# Shaping a minibinder against a DNA polymerase V subunit

The binder covered a largely hydrophobic surface on the autoproteolytic subunit of translesion error-prone DNA polymerase V from Bacteroidota, a patch of aromatic strand residues bordered by polar loops and a short helix. The 63-residue binder met it with two helices and a C-terminal tail.

Target sequence: MPPKMFISFIDARVSTGFPSPANDYLEKSIDLNEEFIKHPLSTFIFTTEGDSMKDAFIPPRSCLLIDRSLIPKTGDIVLAVLNGEFTVKYYEKRESSCRLVPANKKYKAVEITQEMEMQVWGVVIKIITDPKDLKYVCPC

Starting binder: GMSQREFIRRALAYFREIDRLQALMEEAKRAGDEEAYERVLAEALEANRRFQELASQFRIKDE

Folding the sequences together gives this model.
Amino acid sequence: MPPKMFISFIDARVSTGFPSPANDYLEKSIDLNEEFIKHPLSTFIFTTEGDSMKDAFIPPRSCLLIDRSLIPKTGDIVLAVLNGEFTVKYYEKRESSCRLVPANKKYKAVEITQEMEMQVWGVVIKIITDPKDLKYVCPC
Amino acid sequence: GMSQREFIRRALAYFREIDRLQALMEEAKRAGDEEAYERVLAEALEANRRFQELASQFRIKDE
């Protein structure tokens, strides 16, 4: 089993201004691996360098948790290999095909045709971004 | 160095191996065979370690 690393959890939804019992403090530590990763052996990290998903809050250098065990549904963000090249896009299921849709006006959606080699490597379940990289997402 | 197509082939082989090992772990769990479960888990962790080493040597470009 992977080693556990408990980190304090502060829940902003807690409105009390009074100290909680010591038991409550002890139970508010979490291990991020357990919290975020449901299928550890089917989950891996991908670091993106592209900006085609910046408007989905995935700027360059974001780390993505990819779960291979999930079946993609319309609206999911997927990591795929299309004609030998990696791509991170919204997945749209069509009646007889699918479409990969960017979150950036500079790029166009791709309809996946029979001539294309496309393989979904998994669904993005978490996006981890250094705050200094969020300047690529600024609407201004 | 290793091409992106070659990395993809090796990654897909790794995915198949991990899926096989996970199925064996589930079988051992159902049978209550903890020794088999731990042995297969150790195999899966080693395969994962080798893949992580491979992936660290390769720069992936996405669109």

All structures and binding effects described here came from computation, not from experiment. Each design was built on, and compared with, the best one so far, called the working design.

## 1. Q22E+E43Q

Q22E+E43Q left predicted binding unchanged and was not kept. In the first helix, Glu22 still rested on target Leu41 but lost the glutamine's hydrogen bond to target Ser42, suggesting that this bond mattered little. Binder position 43, in the second helix, made no lasting contact either way.

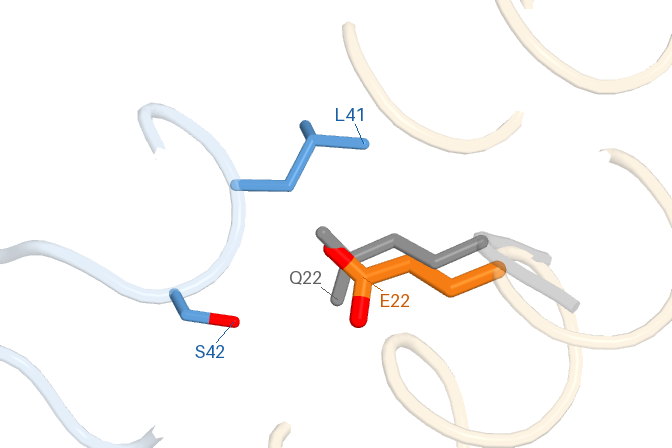
Q22E beside target Leu41 and Ser42, with the old side chain gray, the new one orange and target residues blue. Throughout, dashed lines are the polar contacts of just the one model drawn; the text counts only contacts that most of the models share.

## 2. D62N+E63N

With D62N+E63N, computed binding went up, and this became the working design. Removing two negative charges rearranged the tail. Asp62 had lain against target Phe46, Thr48 and Phe86, whereas Asn62 hydrogen-bonded to target Glu49, Ser52, Val88 and Lys89. The backbone bond from binder residue 63 moved from target Ser52 to Lys89, and binder Ile60 gained one with target Thr47. This richer network may explain the pair's gain.

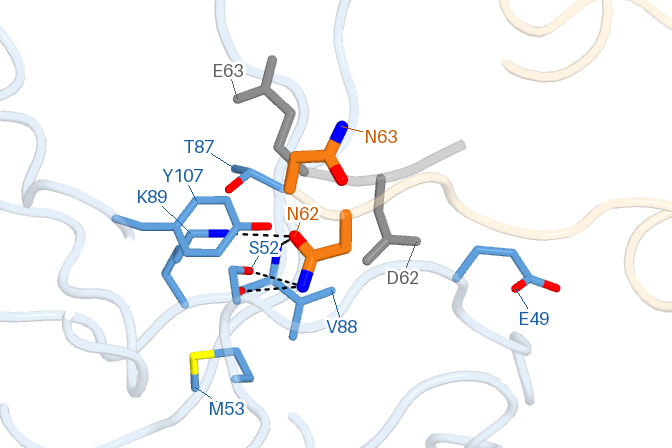
D62N+E63N among target Glu49, Ser52, Val88 and Lys89.

## 3. L12T+F51I

L12T+F51I was predicted to be neutral and was set aside. In the first helix, Thr12 only grazed target Trp121, where leucine had packed. In the second, Ile51 lost the phenylalanine's contact with target Phe44. Binder Ala55 picked up target Phe46, perhaps compensating.

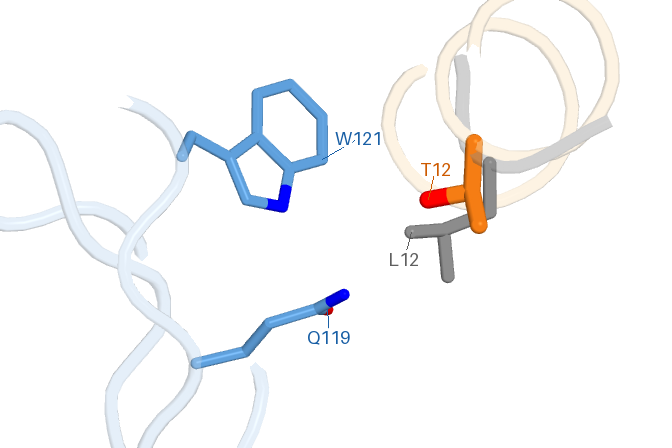
L12T near target Gln119 and Trp121.

## 4. F15H+D19N

The F15H+D19N design was predicted to bind far more weakly and was dropped. Phe15, in the first helix, had packed against target Phe44, Arg68 and Trp121. His15 hydrogen-bonded to target Arg68 and Gln119 but left both aromatic rings, while uncharged Asn19 gave up the aspartate's salt bridge to Arg68. Either loss could have been responsible.

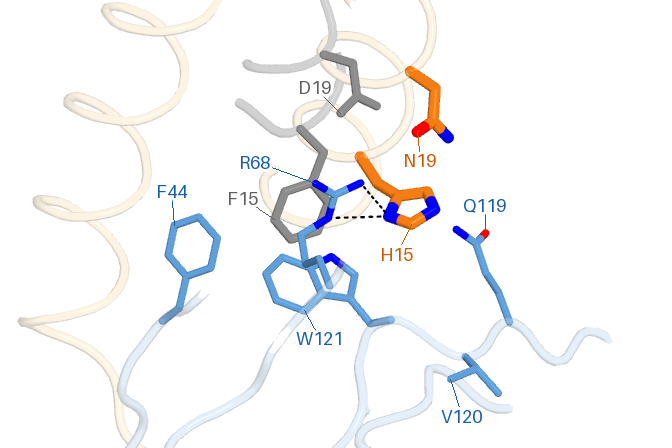
F15H+D19N with target Phe44, Arg68, Gln119 and Trp121.

## 5. F51W+Q52I+N63Y

Predicted binding was reduced by F51W+Q52I+N63Y, which was discarded. Binder Trp51 reached target Phe46 as well as Phe44, but neighboring Ile52 could not replace the glutamine's hydrogen bond to the backbone of target Ile45. In the tail, Tyr63 lost the bond to target Lys89, and Asn62 lost two backbone bonds. These polar losses may have outweighed the added packing.

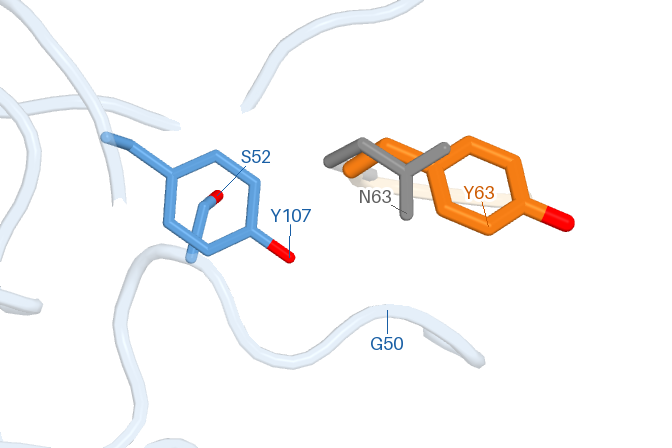
N63Y near target Gly50, Ser52 and Tyr107.

## 6. F7P

F7P was predicted to be deleterious and was not adopted. Binder Phe7 had packed against target Phe46 and Phe86, and proline held neither. Proline lacks the amide hydrogen that a helix needs, so distortion of the first helix may explain why binder Gln4 also lost its bonds to target Gly84 and Glu85.

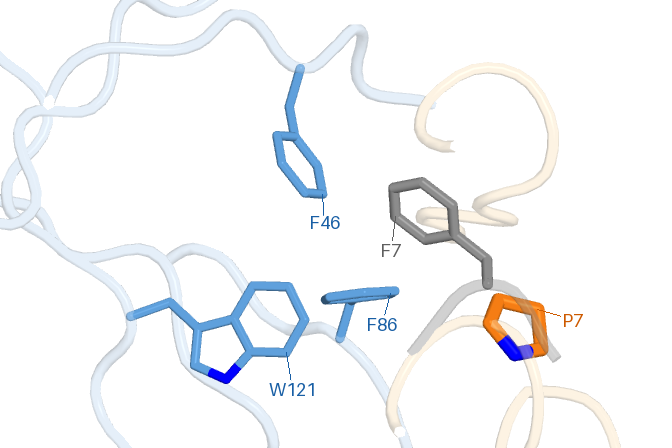
F7P facing target Phe46, Phe86 and Trp121.

## 7. F7L

F7L improved predicted binding and entered the working design. Leucine, which suits a helix, kept the contacts with target Phe46 and Phe86. Its smaller size may have let the binder settle closer, since binder Leu45, Ala55 and Phe58 gained contacts with target Leu41, Phe46 and Thr47, respectively.

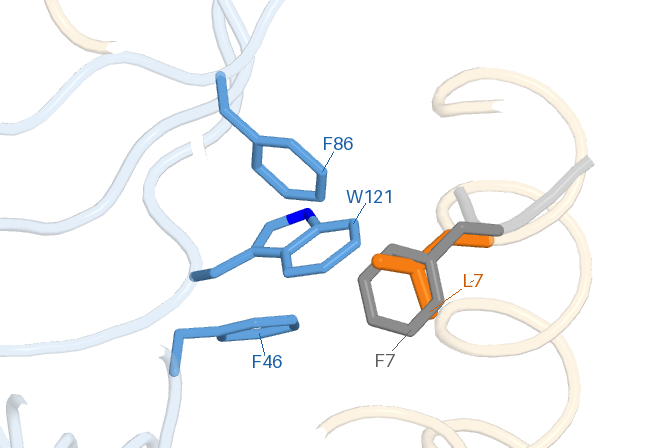
F7L facing target Phe46, Phe86 and Trp121.

## 8. I60K

Computed binding went down sharply with I60K, so isoleucine stayed. In the tail, Ile60 had nestled against target Phe46, Thr48, Leu79 and Phe86 while pairing its backbone with target Thr47 and Glu49. Lysine kept none of this. A charge was probably too costly to bury there, and without the hydrophobic anchor the backbone pairing seems to have failed too.

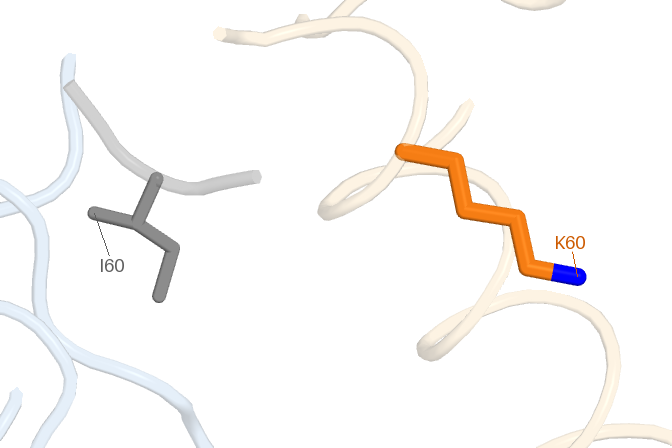
I60K, with the old binder laid onto the new pose and no target residue near enough to draw.

## 9. L7V+Q22M+N48H

L7V+Q22M+N48H was predicted to bind more tightly and became the working design. Binder Val7 retained target Phe46 and Phe86, and Met22 offered target Leu41 a nonpolar partner. In the second helix, Asn48 had only brushed the target, whereas His48 packed against target Leu41 and hydrogen-bonded to the backbone of target Pro40 and Thr43. Those bonds were a plausible source of the gain, though no change was tested alone.

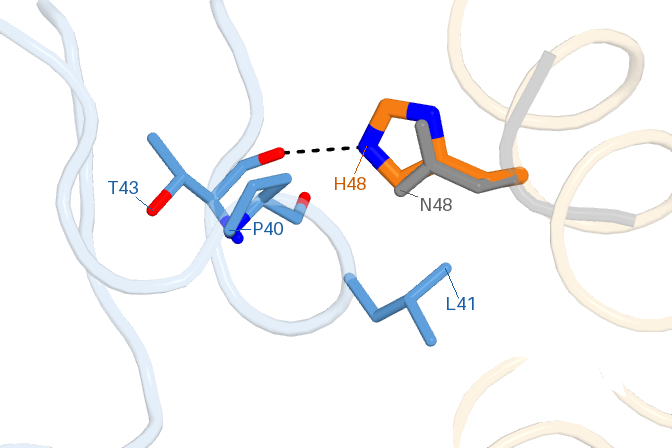
N48H beside target Pro40, Leu41 and Thr43.

## 10. R59T

Predicted binding held steady with R59T, which was not retained. Arg59, in the tail, had leaned on target Glu49, and threonine also touched target Thr47 and Thr48. Neither the positive charge nor the extra contacts appeared decisive.

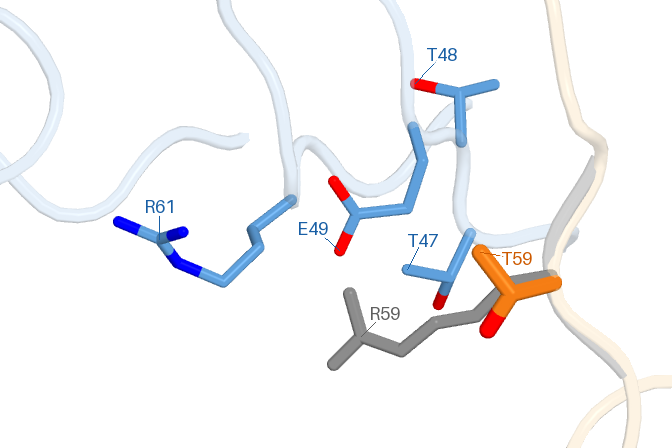
R59T alongside target Thr47, Thr48 and Glu49.

## 11. A55F

The A55F design was predicted to bind worse and was rejected. Ala55, in the second helix, had touched only target Phe46, while phenylalanine also reached target Phe44, Phe86 and Trp121. However, binder Val7 and Phe51 both lost Phe46, suggesting that the ring crowded out its neighbors.

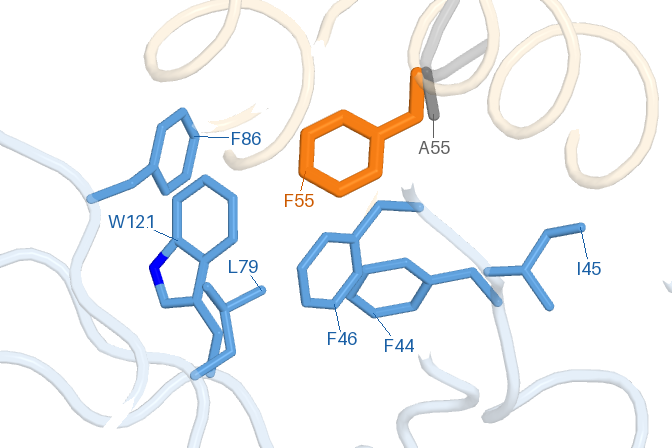
A55F among target Phe44, Phe46, Phe86 and Trp121, with the old binder laid onto the new pose.

## 12. I8F+D19S

I8F+D19S greatly reduced predicted binding and was abandoned. In the first helix, Phe8 kept the isoleucine's contacts with target Val81 and Phe86 but lost Trp121, and Ser19 could not form the salt bridge to target Arg68. This bridge had also vanished in design 4, although both times a second change clouded its role.

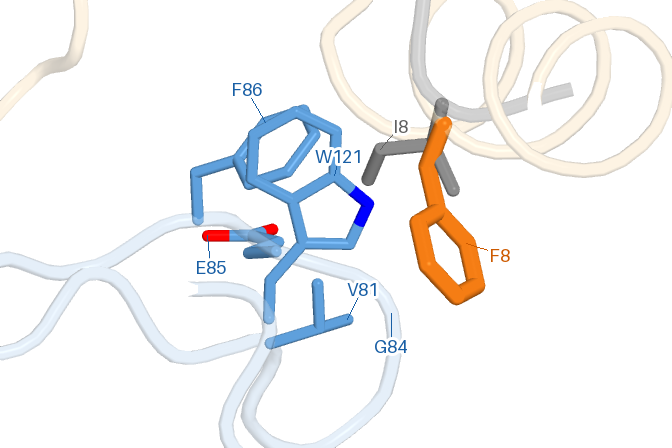
I8F near target Val81, Phe86 and Trp121.

## 13. A11G

A11G made no appreciable difference to computed binding, and alanine was kept. Its methyl group, on the first helix, had packed against target Trp121, which glycine scarcely reached. That contact was apparently dispensable, or offset by new ones from binder Ile8 and Tyr14.

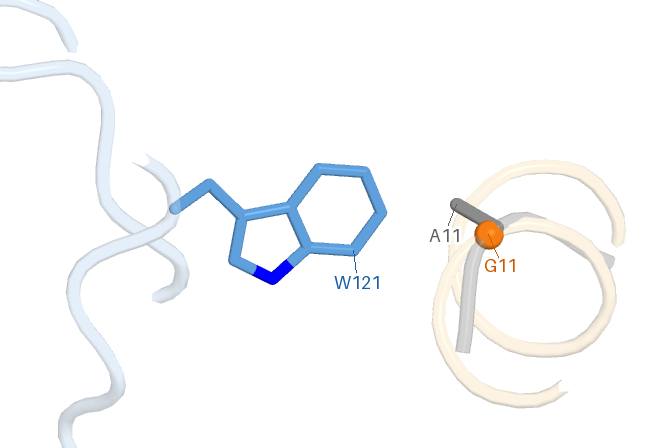
A11G opposite target Trp121.

## 14. A11G+A55F

Combining A11G+A55F lowered computed binding, and the pair was dropped. Binder Gly11 again hardly met target Trp121. Binder Phe55 spread over target Phe44, Phe46, Leu79 and Phe86, while binder Val7 lost Phe46 and binder Phe15 lost Phe44. Any room freed by glycine seemed insufficient for the ring.

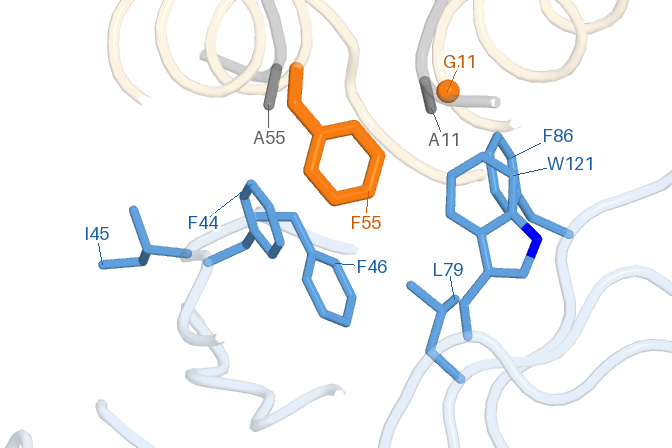
A11G+A55F with target Phe44, Phe46, Leu79, Phe86 and Trp121.

## 15. L12R

L12R proved neutral in the prediction and was not carried forward. Binder Arg12 traded the leucine's packing on target Trp121 for a hydrogen bond to target Gln119. Together with design 3, this suggested an edge position open to polar side chains.

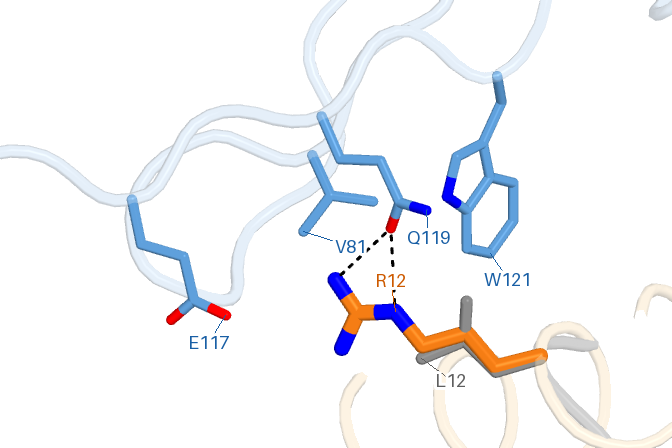
L12R near target Gln119 and Trp121.

## 16. L12R+A55F+F58Y

L12R+A55F+F58Y was predicted to bind more weakly and was set aside. Binder Arg12 again bonded to target Gln119, and as Phe55 pressed into the aromatic patch, binder Val7 and Phe51 lost target Phe46. In the tail, Tyr58 kept target Phe86 but lost Phe46 and a backbone bond to target Thr47. Since A55F was deleterious alone, the tyrosine's own effect remained unclear.

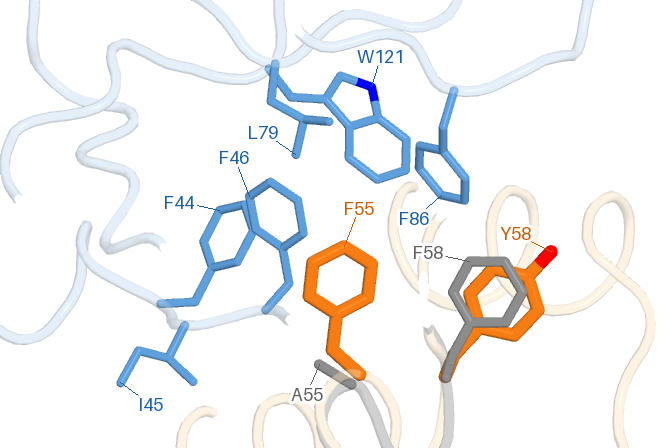
A55F+F58Y against target Phe44, Phe46, Leu79, Phe86 and Trp121.

## 17. I8L+F15M+I18T

With I8L+F15M+I18T, all in the first helix, computed binding fell steeply, and the design was discarded. Binder Leu8 touched target Gly84 and Phe86 but left Val81 and Trp121. Binder Met15 kept target Arg68 and Trp121 but lost Phe44. Position 18 had little contact before or after, so poorer packing at 8 or 15 was the likelier cause.

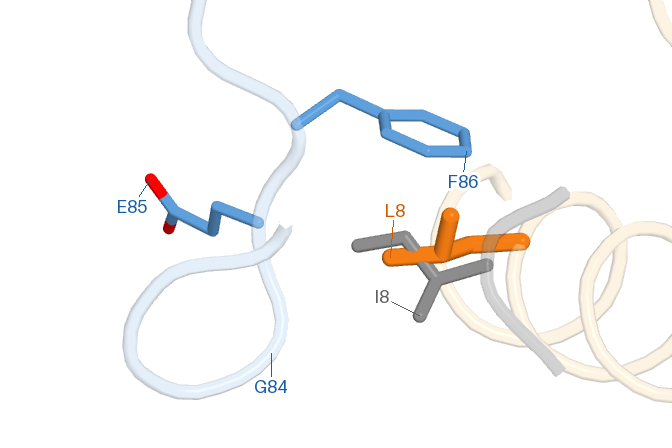
I8L near target Gly84, Glu85 and Phe86, with the old binder laid onto the new pose.

## 18. K61R

Predicted binding was unchanged by K61R, so lysine remained. Both side chains only skimmed target Glu49 and Phe86 from the tail, leaving this conservative change little to act on.

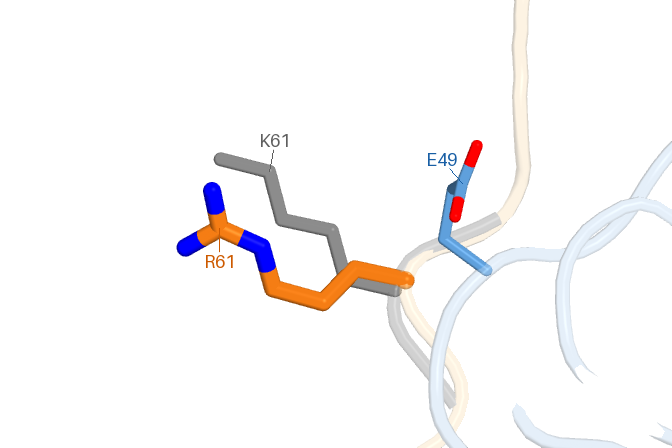
K61R beside target Glu49.

## The resulting binder

Design 9 was the best overall. Carrying F7V+Q22M+N48H+D62N+E63N relative to the start, it was predicted to bind far better, with a confidently modelled interface.

Final binder: GMSQREVIRRALAYFREIDRLMALMEEAKRAGDEEAYERVLAEALEAHRRFQELASQFRIKNN

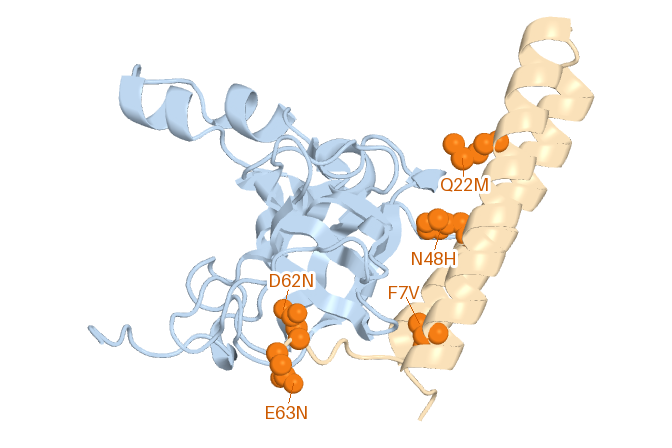
The final complex, with the target pale blue, the binder pale orange and side chains differing from the start as orange spheres.

## What this target wants from a binder

The predictions favored close hydrophobic packing on target Phe44, Phe46, Phe86 and Trp121. On the binder, that meant leucine or valine at 7, a small alanine at 55 and, above all, the Ile60 anchor. Binder Ile8, Phe15 and Asp19, the salt-bridge partner of target Arg68, also looked worth preserving, although they were only changed in combinations.

Around this patch, the predictions favored hydrogen bonds to the target's backbone, made by binder His48, Gln52 and a tail ending in neutral Asn62 and Asn63. Binder positions 11, 12, 59 and 61 tolerated the substitutions tried. The predictions argued against proline at 7, lysine at 60 and a bulky ring at 55, where touching more of the target came with weaker computed binding.